Design review: a minibinder against YdaF

The target is the putative ribosomal N-acetyltransferase YdaF from an unclassified Pelotomaculum.

Target sequence: MMFSIEGFKLRQIEKSDLEKILNWRNSDRIRANMFSDHIITMEEHLAWYQRIKQAQNVRCNIFEYNKEPIGLVNFTEIDRKNSICFWGFYLGESKMLGTGLIMGYLGLNYAFNIVDIRKVYGQVFAFNLHSVNFFKKLGFMEEGRFRKHVIKNGVPEDVIFFGLFKEEWNRKKVALEKIVFEDNHS

Starting binder sequence: MRFSELSEEEKEKIRKQIEEFKELFAEGRFEEAIAKFSKDKKFLKGFAMLDEDEGGLIYSKKD

Predicted complex (target, then binder):
């Protein structure tokens, strides 16, 4: 069985998205897995938007289905000298289960083809087992586990670092396409 | 939700298949992964939904 990509896209964040993104980010589900415990105010959120709008080392995208925002995919710390960047992502709502793989597929295509870097890497709390599995499903390789690296709710937590090269993604995405994604010609 | 409707036996089989998929991908054995998992509808459903259904949202973000 394959999943259809039709109707899904990434687009640049707009000011009209900010209330929805703030509500997602402040929800217990999403905030529990962020490095910061802080509840974000709209004033802080607007300041963040103005910063990223002018920044050359950030690309912030909305993942949407038929114009409905359902997630967020960010590329940060874009380093042109080393041709690498961090990525971050979440599904804001659970309207359509199974869309995470589509989000990751579109996100990595954007990173390697539009941002045009050679390596994407990410970091995730070791207790976030579902995201750890998500990285591995997309073909990321674990590059390190940093013991008790970030204090979260007063508890020092392990952080896992993952990396993926453009040439690895180009091979792995073909396999994922054949296994998971719908062939529109069949 | 739809994954949660499977029996515990079916769920465990899918978890093992997902582990095998991850190993094949890590080792670069893509043709073997395609041969084993392409057109397996229960695997694909679990593969796409397991982590979202059991744990909710997928997260990796630094503010």
């Amino acid at each position: 069985m394959m999943f259809s990509i039709e109707g899904f896209k990434l687009r640049q964040i707009e000011k009209s998205d900010l209330e929805k993104i703030l509500n997602w980010r402040n929800s217990d589900r999403i905030r529990a897995n962020m490095f910061s415990d802080h509840i974000i105010t709209m004033e802080e959120h607007l300041a963040w938007y103005q910063r990223i709008k002018q920044a050359q080392n950030v690309r912030c995208n909305i993942f949407e289905y038929n114009k409905e925002p359902i997630g967020l995919v960010n590329f940060t710390e874009i380093d042109r000298k080393n041709s690498i960047c961090f990525w971050g992502f979440y599904l804001g709502e659970s309207k359509m289960l199974g869309t995470g793989l589509i989000m990751g597929y579109l996100g990595l295509n954007y990173a390697f083809n539009i941002v045009d870097i050679r390596k994407v890497y990410g970091q995730v709390f070791a207790f976030n087992l579902h995201s750890v599995n998500f990285f591995k499903k997309l073909g990321f390789m674990e590059e390190g586990r940093f013991r008790k690296h970030v204090i979260k709710n007063g508890v020092p937590e392990d952080v896992i670092f993952f990396g993926l090269f453009k040439e690895e993604w180009n091979r792995k995405k073909v396999a994922l396409e054949k296994i998971v994604f719908e062939d529109n010609h069949s | 939700m739809r994954f949660s409707e499977l029996s515990e036996e079916e769920k465990e089989k899918i978890r093992k298949q997902i582990e095998e998929f991850k190993e094949l991908f890590a080792e670069g054995r893509f043709e073997e992964a395609i041969a084993k998992f392409s057109k397996d509808k229960k695997f694909l459903k679990g593969f796409a939904m397991l982590d979202e259904d059991e744990g909710g949202l997928i997260y990796s973000k630094k503010d």

Every structure and binding outcome here comes from prediction, and nothing was measured.

1. The F21A+A26Y+I34W variant's affinity is estimated to be far lower than that of the starting design, which remains the template, the best design so far. In the template's first two helices, Phe21 lies against target Lys137, Leu176 and Ile179, Ala26 against target Met141, and Ile34 against target Ala175, Lys178 and Ile179. The variant cannot be placed reliably. Removing a ring while enlarging two contacting side chains may spoil the hydrophobic fit.

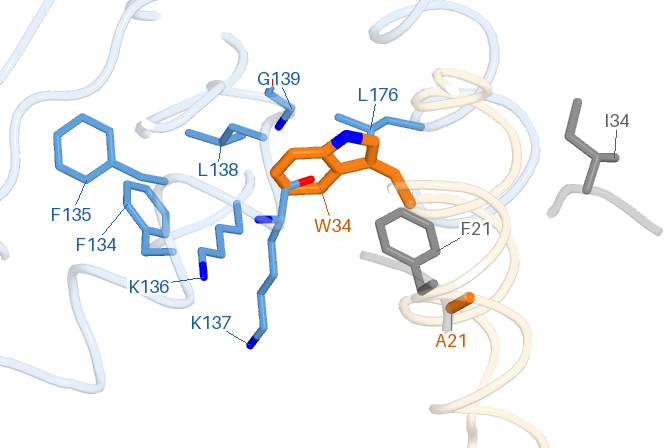
F21A and I34W near target Lys137 and Leu176, with the variant laid onto the earlier pose, old side chains gray, new ones orange and target residues blue. Dashes in these pictures mark polar contacts in a single prediction; the text follows the consensus of the predictions, so the two can differ.

2. Basically, S38Q+L57F pushes predicted binding downward, and the template stays. Both binder positions are in loops and only graze the target, Ser38 at Lys178 and Ile179, and Leu57 at Arg29, Ile30 and Leu91. Both side chains grow, but the variant's placement is uncertain, so contacts cannot explain the loss.

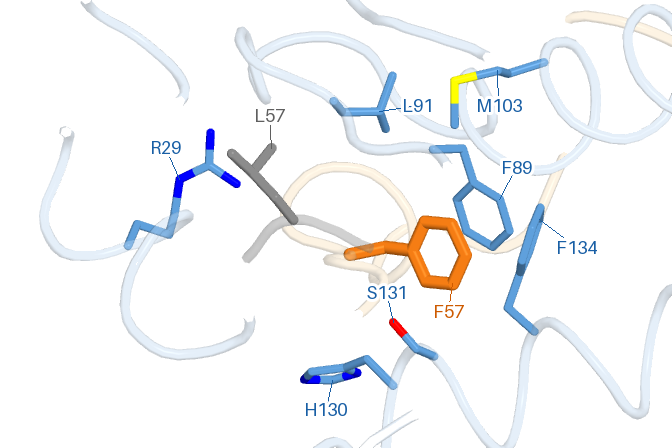
L57F with target Arg29, Leu91 and Ser131.

3. Binding-wise, the D40W+L44Y variant is predicted to be severely impaired and is dropped. The binder's loop residue Asp40 has no lasting target contact, while Leu44, in its third helix, meets target Met1, Ile179 and Val180. No dependable pose emerges. Tyrosine may be too large or polar for that greasy patch, though the tryptophan could equally be responsible.

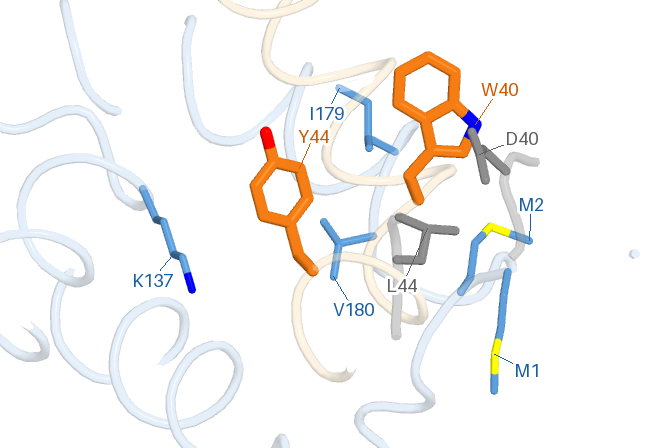
D40W and L44Y, laid onto the earlier pose, with target Met1, Ile179 and Val180.

4. For K39L+D53M, the predicted result is a large loss of binding relative to the template. Binder Lys39 sits in a loop without a regular partner, and Asp53, in the third helix, rests on target Leu97. Methionine might seem a better match for leucine, but the variant has no trustworthy pose and the loss is unexplained. Both charged residues stay.

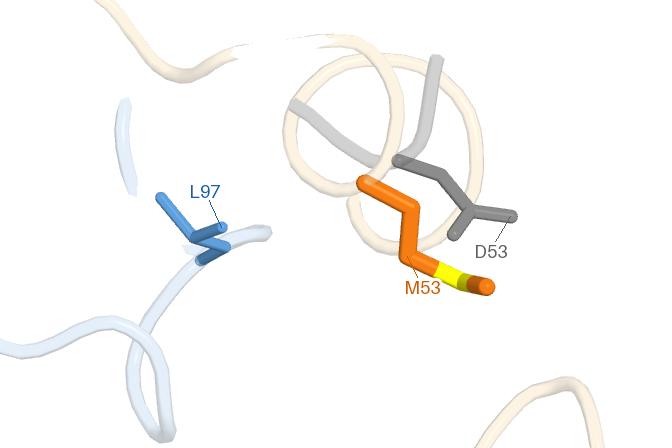
D53M with target Leu97.

5. The K22R+D63E variant's affinity is estimated to be lower than the template's, so neither change is kept. Lys22, in the binder's first helix, hydrogen-bonds to target Asn133 and leans on target Lys136, while the binder's terminal Asp63 forms a salt bridge with target Arg25. Both changes preserve charge and add length. Geometry may therefore matter at one of these sites, but the variant's pose is too uncertain to say.

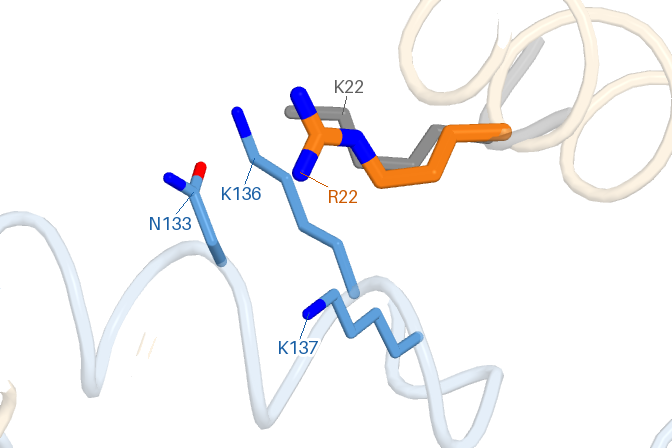
K22R with target Asn133, Lys136 and Lys137.

6. Basically, K22I pushes predicted binding sharply upward, and this variant becomes the template. Binder Ile22 gives up the hydrogen bond to target Asn133 but still touches target Lys136. A plausible reading is that isoleucine covers the hydrocarbon stem of that lysine without bringing a like charge beside it, as lysine and arginine both do. Elsewhere, binder Phe25, Glu52 and Glu54 gain contacts with target Gly139, the Thr99 backbone and His130, respectively, while binder Phe21 leaves target Lys137.

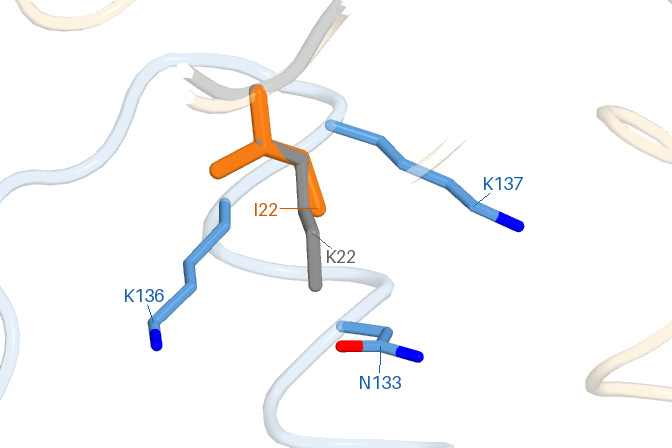
K22I with target Asn133, Lys136 and Lys137.

7. Binding-wise, the F30E+K41E+S60A variant is predicted to be improved, and all three changes enter the template. In the binder's second helix, Glu30 keeps the phenylalanine's contacts with target Lys172 and Ala175 and adds a salt bridge to that lysine. Binder position 41, in the third helix, stays off the interface. In the binder's tail, Ala60 loses the serine's hydrogen bond to the backbone of target Trp87 and only brushes target Asn33, Met34, Gln123 and Val124. The salt bridge is an attractive explanation, but it is not tested alone.

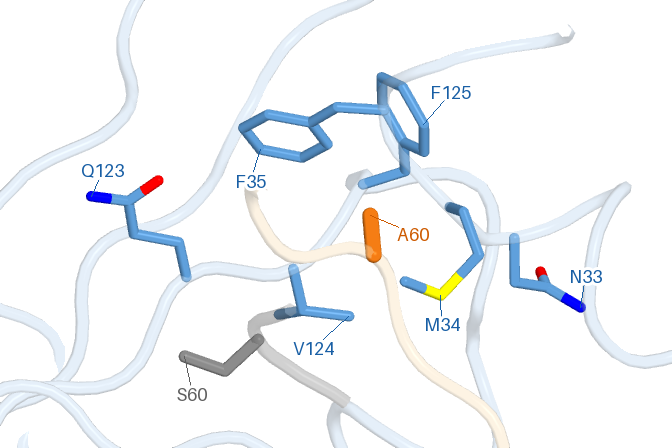
S60A, with the old binder laid onto the new pose, near target Asn33, Met34, Gln123 and Val124.

8. For L44V+E52L+D53W, predicted binding is roughly level with the template, which is retained. All three changes are in the binder's third helix, and the pose moves. Val44 reaches target Met2, Phe3, Ile179 and Val180, where leucine met only Ile179. Binder Leu52 and Trp53 make no lasting contacts, forfeiting Glu52's hydrogen bonds to the backbone of target Gly98 and Gly100 and Asp53's contact with target Leu97. Wider hydrophobic contact may offset these losses.

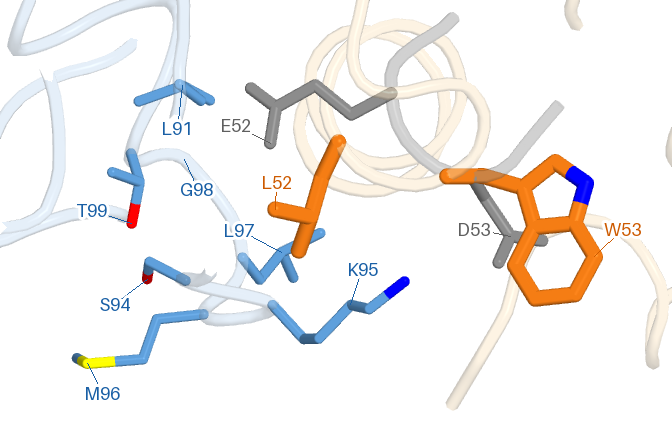
E52L and D53W with target Leu91, Leu97 and Gly98.

9. The E52D+I58T+Y59F variant's affinity is estimated to be below the template's, and it is set aside. Binder Asp52 still hydrogen-bonds to the target backbone from Gly98 to Gly100, but the shorter side chain misses target Leu91 and Leu97. In the binder's tail, Thr58 makes only glancing contact, as isoleucine did, and Phe59 trades the tyrosine's partners, target Val124 and Ser131, for Met34 and Gly88. Either the shorter reach or the rearranged tail could account for the loss.

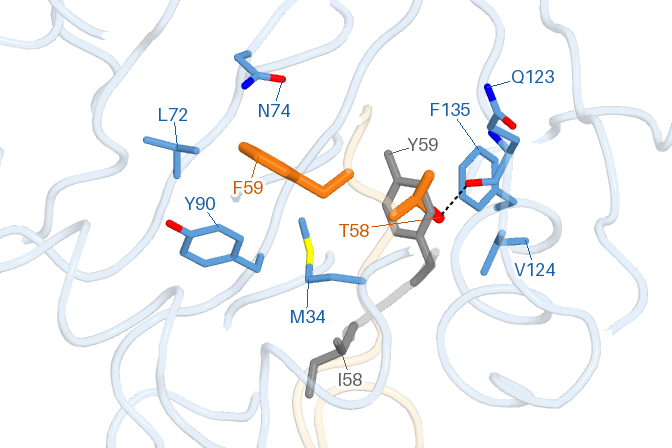
I58T and Y59F, with the old binder laid onto the new pose, near target Met34, Tyr90 and Val124.

10. Basically, K45L+L57F pushes predicted binding upward, giving a new template. In the binder's third helix, Leu45 finds target Met2, where lysine had no regular partner. Binder Phe57 exchanges the leucine's contact with target Leu91 for one with target Arg29, a side chain that suits aromatic rings, and its backbone hydrogen-bonds to target Ser131. Binder Glu30 also gains a salt bridge to target Arg171. L57F fared poorly alongside S38Q on an earlier template, so its value may depend on context, or K45L may supply the gain.

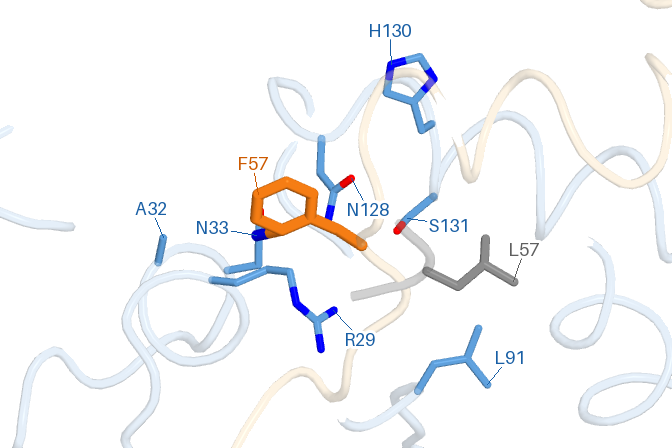
L57F with target Arg29, Leu91 and Ser131.

11. Binding-wise, the E52N variant is predicted to be badly impaired and is not adopted. Binder Glu52 hydrogen-bonds to the backbone of target Gly98 and Gly100, at the start of a target helix, where exposed amide groups typically welcome a negative charge. The shorter, neutral asparagine loses those bonds and merely skims target Leu97, Leu101 and Phe134. Since aspartate kept the bonds, charge probably matters more than length for forming them. Binder Phe3 and Met49 also lose hydrophobic contacts.

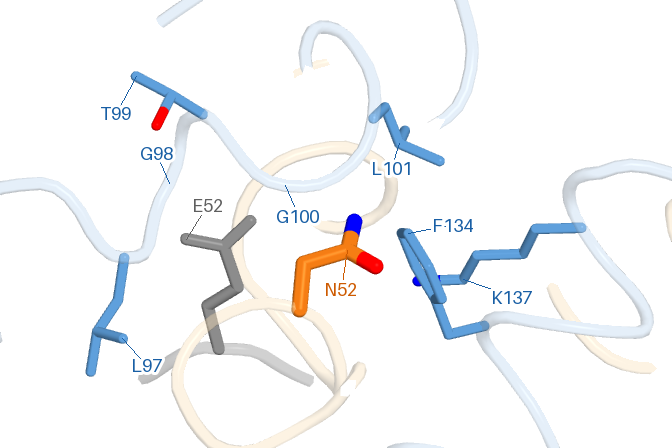
E52N with target Gly98, Gly100, Leu101 and Phe134.

12. For E52Y, the prediction is a large loss of binding, leaving the template unchanged. Binder Tyr52 settles against target Gly100, Leu101 and Phe134 but makes none of the glutamate's backbone hydrogen bonds. Binder Phe3, Phe25 and Glu30 lose contact with target Leu97, Gly139 and Arg171, respectively. Aromatic contact here apparently cannot make up for the carboxylate.

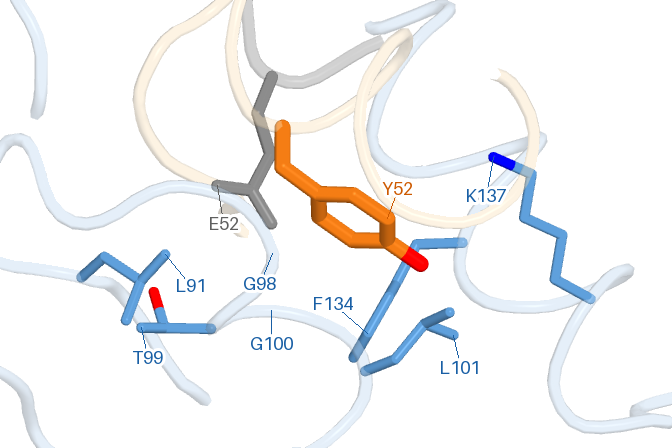
E52Y with target Gly100, Leu101 and Phe134.

13. The I18A+A60I variant's affinity is estimated to be far below the template's, and both changes are discarded. In the binder's first helix, Ala18 loses the isoleucine's contact with target Lys137. Binder Ile60 presses against target Gln123 and Val124 but no longer makes the alanine's backbone-to-backbone hydrogen bond with target Phe89. Binder Phe47 also leaves target Leu176 and Val180. The branched side chain may push the tail off the target strand, though the loss at position 18 could matter as much.

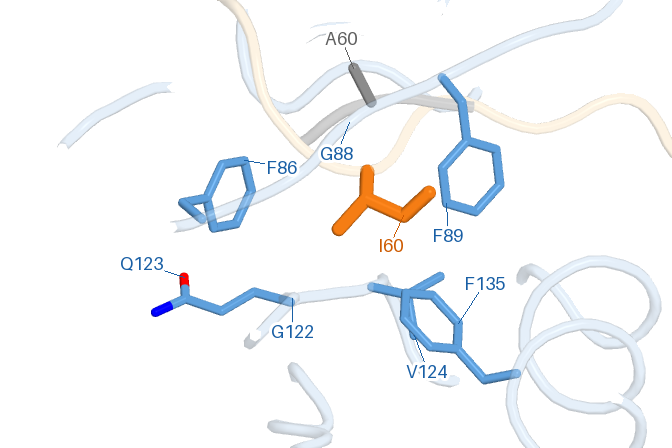
A60I with target Phe89, Gln123 and Val124.

14. Basically, F25E+L45W+M49I pushes predicted binding steeply downward, so the template holds. Phe25, in the binder's first helix, nestles among target Lys137, Leu138, Gly139, Lys172, Ala175 and Leu176. Glutamate retains only Lys172, albeit with a salt bridge. Binder Trp45 meets target Phe3 instead of Met2, and binder Ile49 keeps target Leu97 but loses Phe3 and Gly98. The pose shifts, and binder Glu30 parts from target Arg171. Putting a charge in the ring's largely hydrophobic site is the likeliest cause, although it is not isolated.

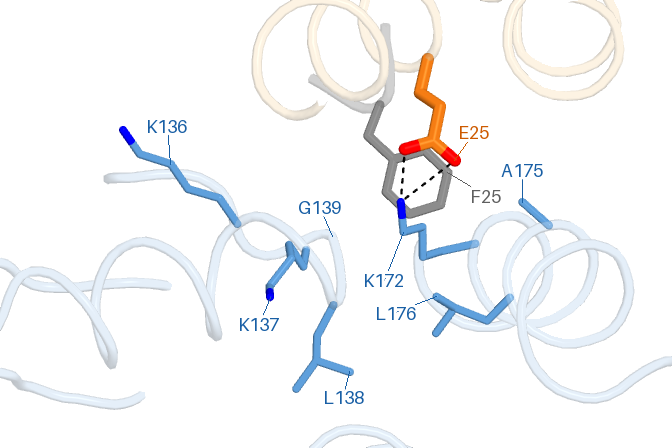
F25E with target Lys137, Leu138, Lys172 and Leu176.

15. Binding-wise, the K61Q variant is predicted to be essentially unchanged, and the template keeps its lysine. In the binder's tail, Lys61 lies along target Phe35 and Phe86, whereas Gln61 meets target Met34 and Gly88. Binder Tyr59 picks up contacts with target Phe89 and Phe134. The tail seems able to exchange partners here, and the positive charge looks dispensable.

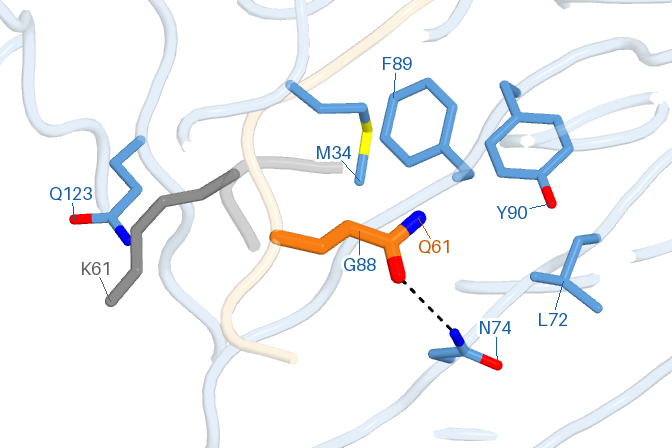
K61Q with target Met34, Gly88 and Phe89.

16. For E52L+E54P+K61R, the predicted result is weaker binding than the template's, and the variant is dropped. In a shifted pose, binder Leu52 gives up the glutamate's hydrogen bonds to target Gly98 and Gly100, lying instead against target Leu101, Asn133, Phe134 and Lys137, with a backbone bond to target His130. Binder Pro54 touches target Leu97 instead of His130, and binder Arg61 moves from the target's phenylalanines to its Trp48. Binder Asp51 loses its hydrogen bond to target His130. Proline may distort the third helix, adding to the cost of removing the carboxylate at position 52.

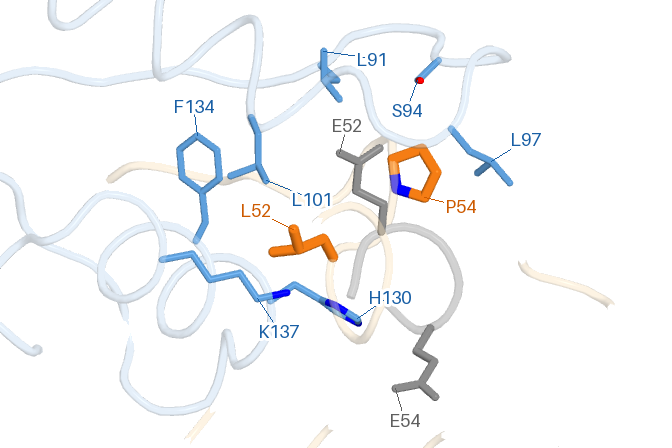
E52L and E54P with target Leu97, Leu101, His130 and Phe134.

The best design overall is variant 10, which carries K22I+F30E+K41E+K45L+L57F+S60A. It has a confidently modelled interface and is predicted to bind far better than the start.

Final binder sequence: MRFSELSEEEKEKIRKQIEEFIELFAEGREEEAIAKFSKDEKFLLGFAMLDEDEGGFIYAKKD

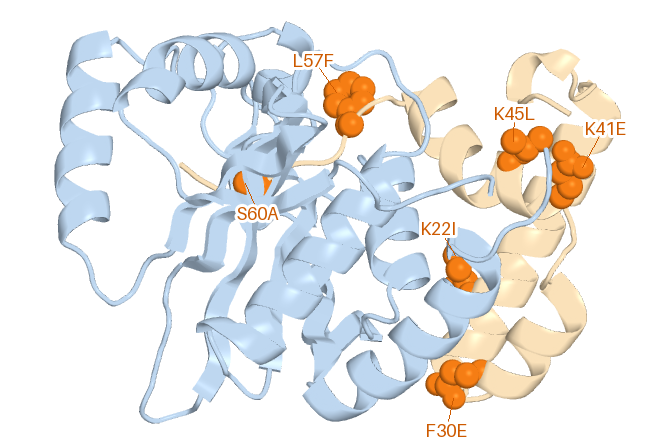
The whole final complex, with the target pale blue, the binder pale orange and side chains that differ from the start as orange spheres.

The predictions favor a hydrophobic center, with binder Phe25 and Phe47 against target Lys137 and Leu176, and binder Ile34 beside target Ile179. Medium-sized nonpolar side chains at binder positions 44, 45 and 49 cover the target's N-terminal Met2 and Phe3. Beside target Lys136, binder position 22 does better with isoleucine than with a positive charge, the clearest gain from a single change.

Acidic side chains are favored where the target offers a partner: binder Glu30 at target Arg171 and Lys172, binder Asp51 at target His130, Asn133 and Lys137, and binder Asp63 at target Arg25. The best-supported case is binder Glu52 at the backbone of target Gly98 and Gly100. In the tail, the models favor a small residue at binder position 60, preserving backbone pairing with target Phe89, while position 61 accepts lysine or glutamine.

The predictions argue most directly against asparagine or tyrosine at binder position 52, and leucine there at best breaks even alongside other changes. On weaker evidence from combined changes, they also discourage a charge at binder position 25, alanine at 18 or 21, bulky aromatics at 26, 34 or 44, isoleucine at 60 and proline in the third helix.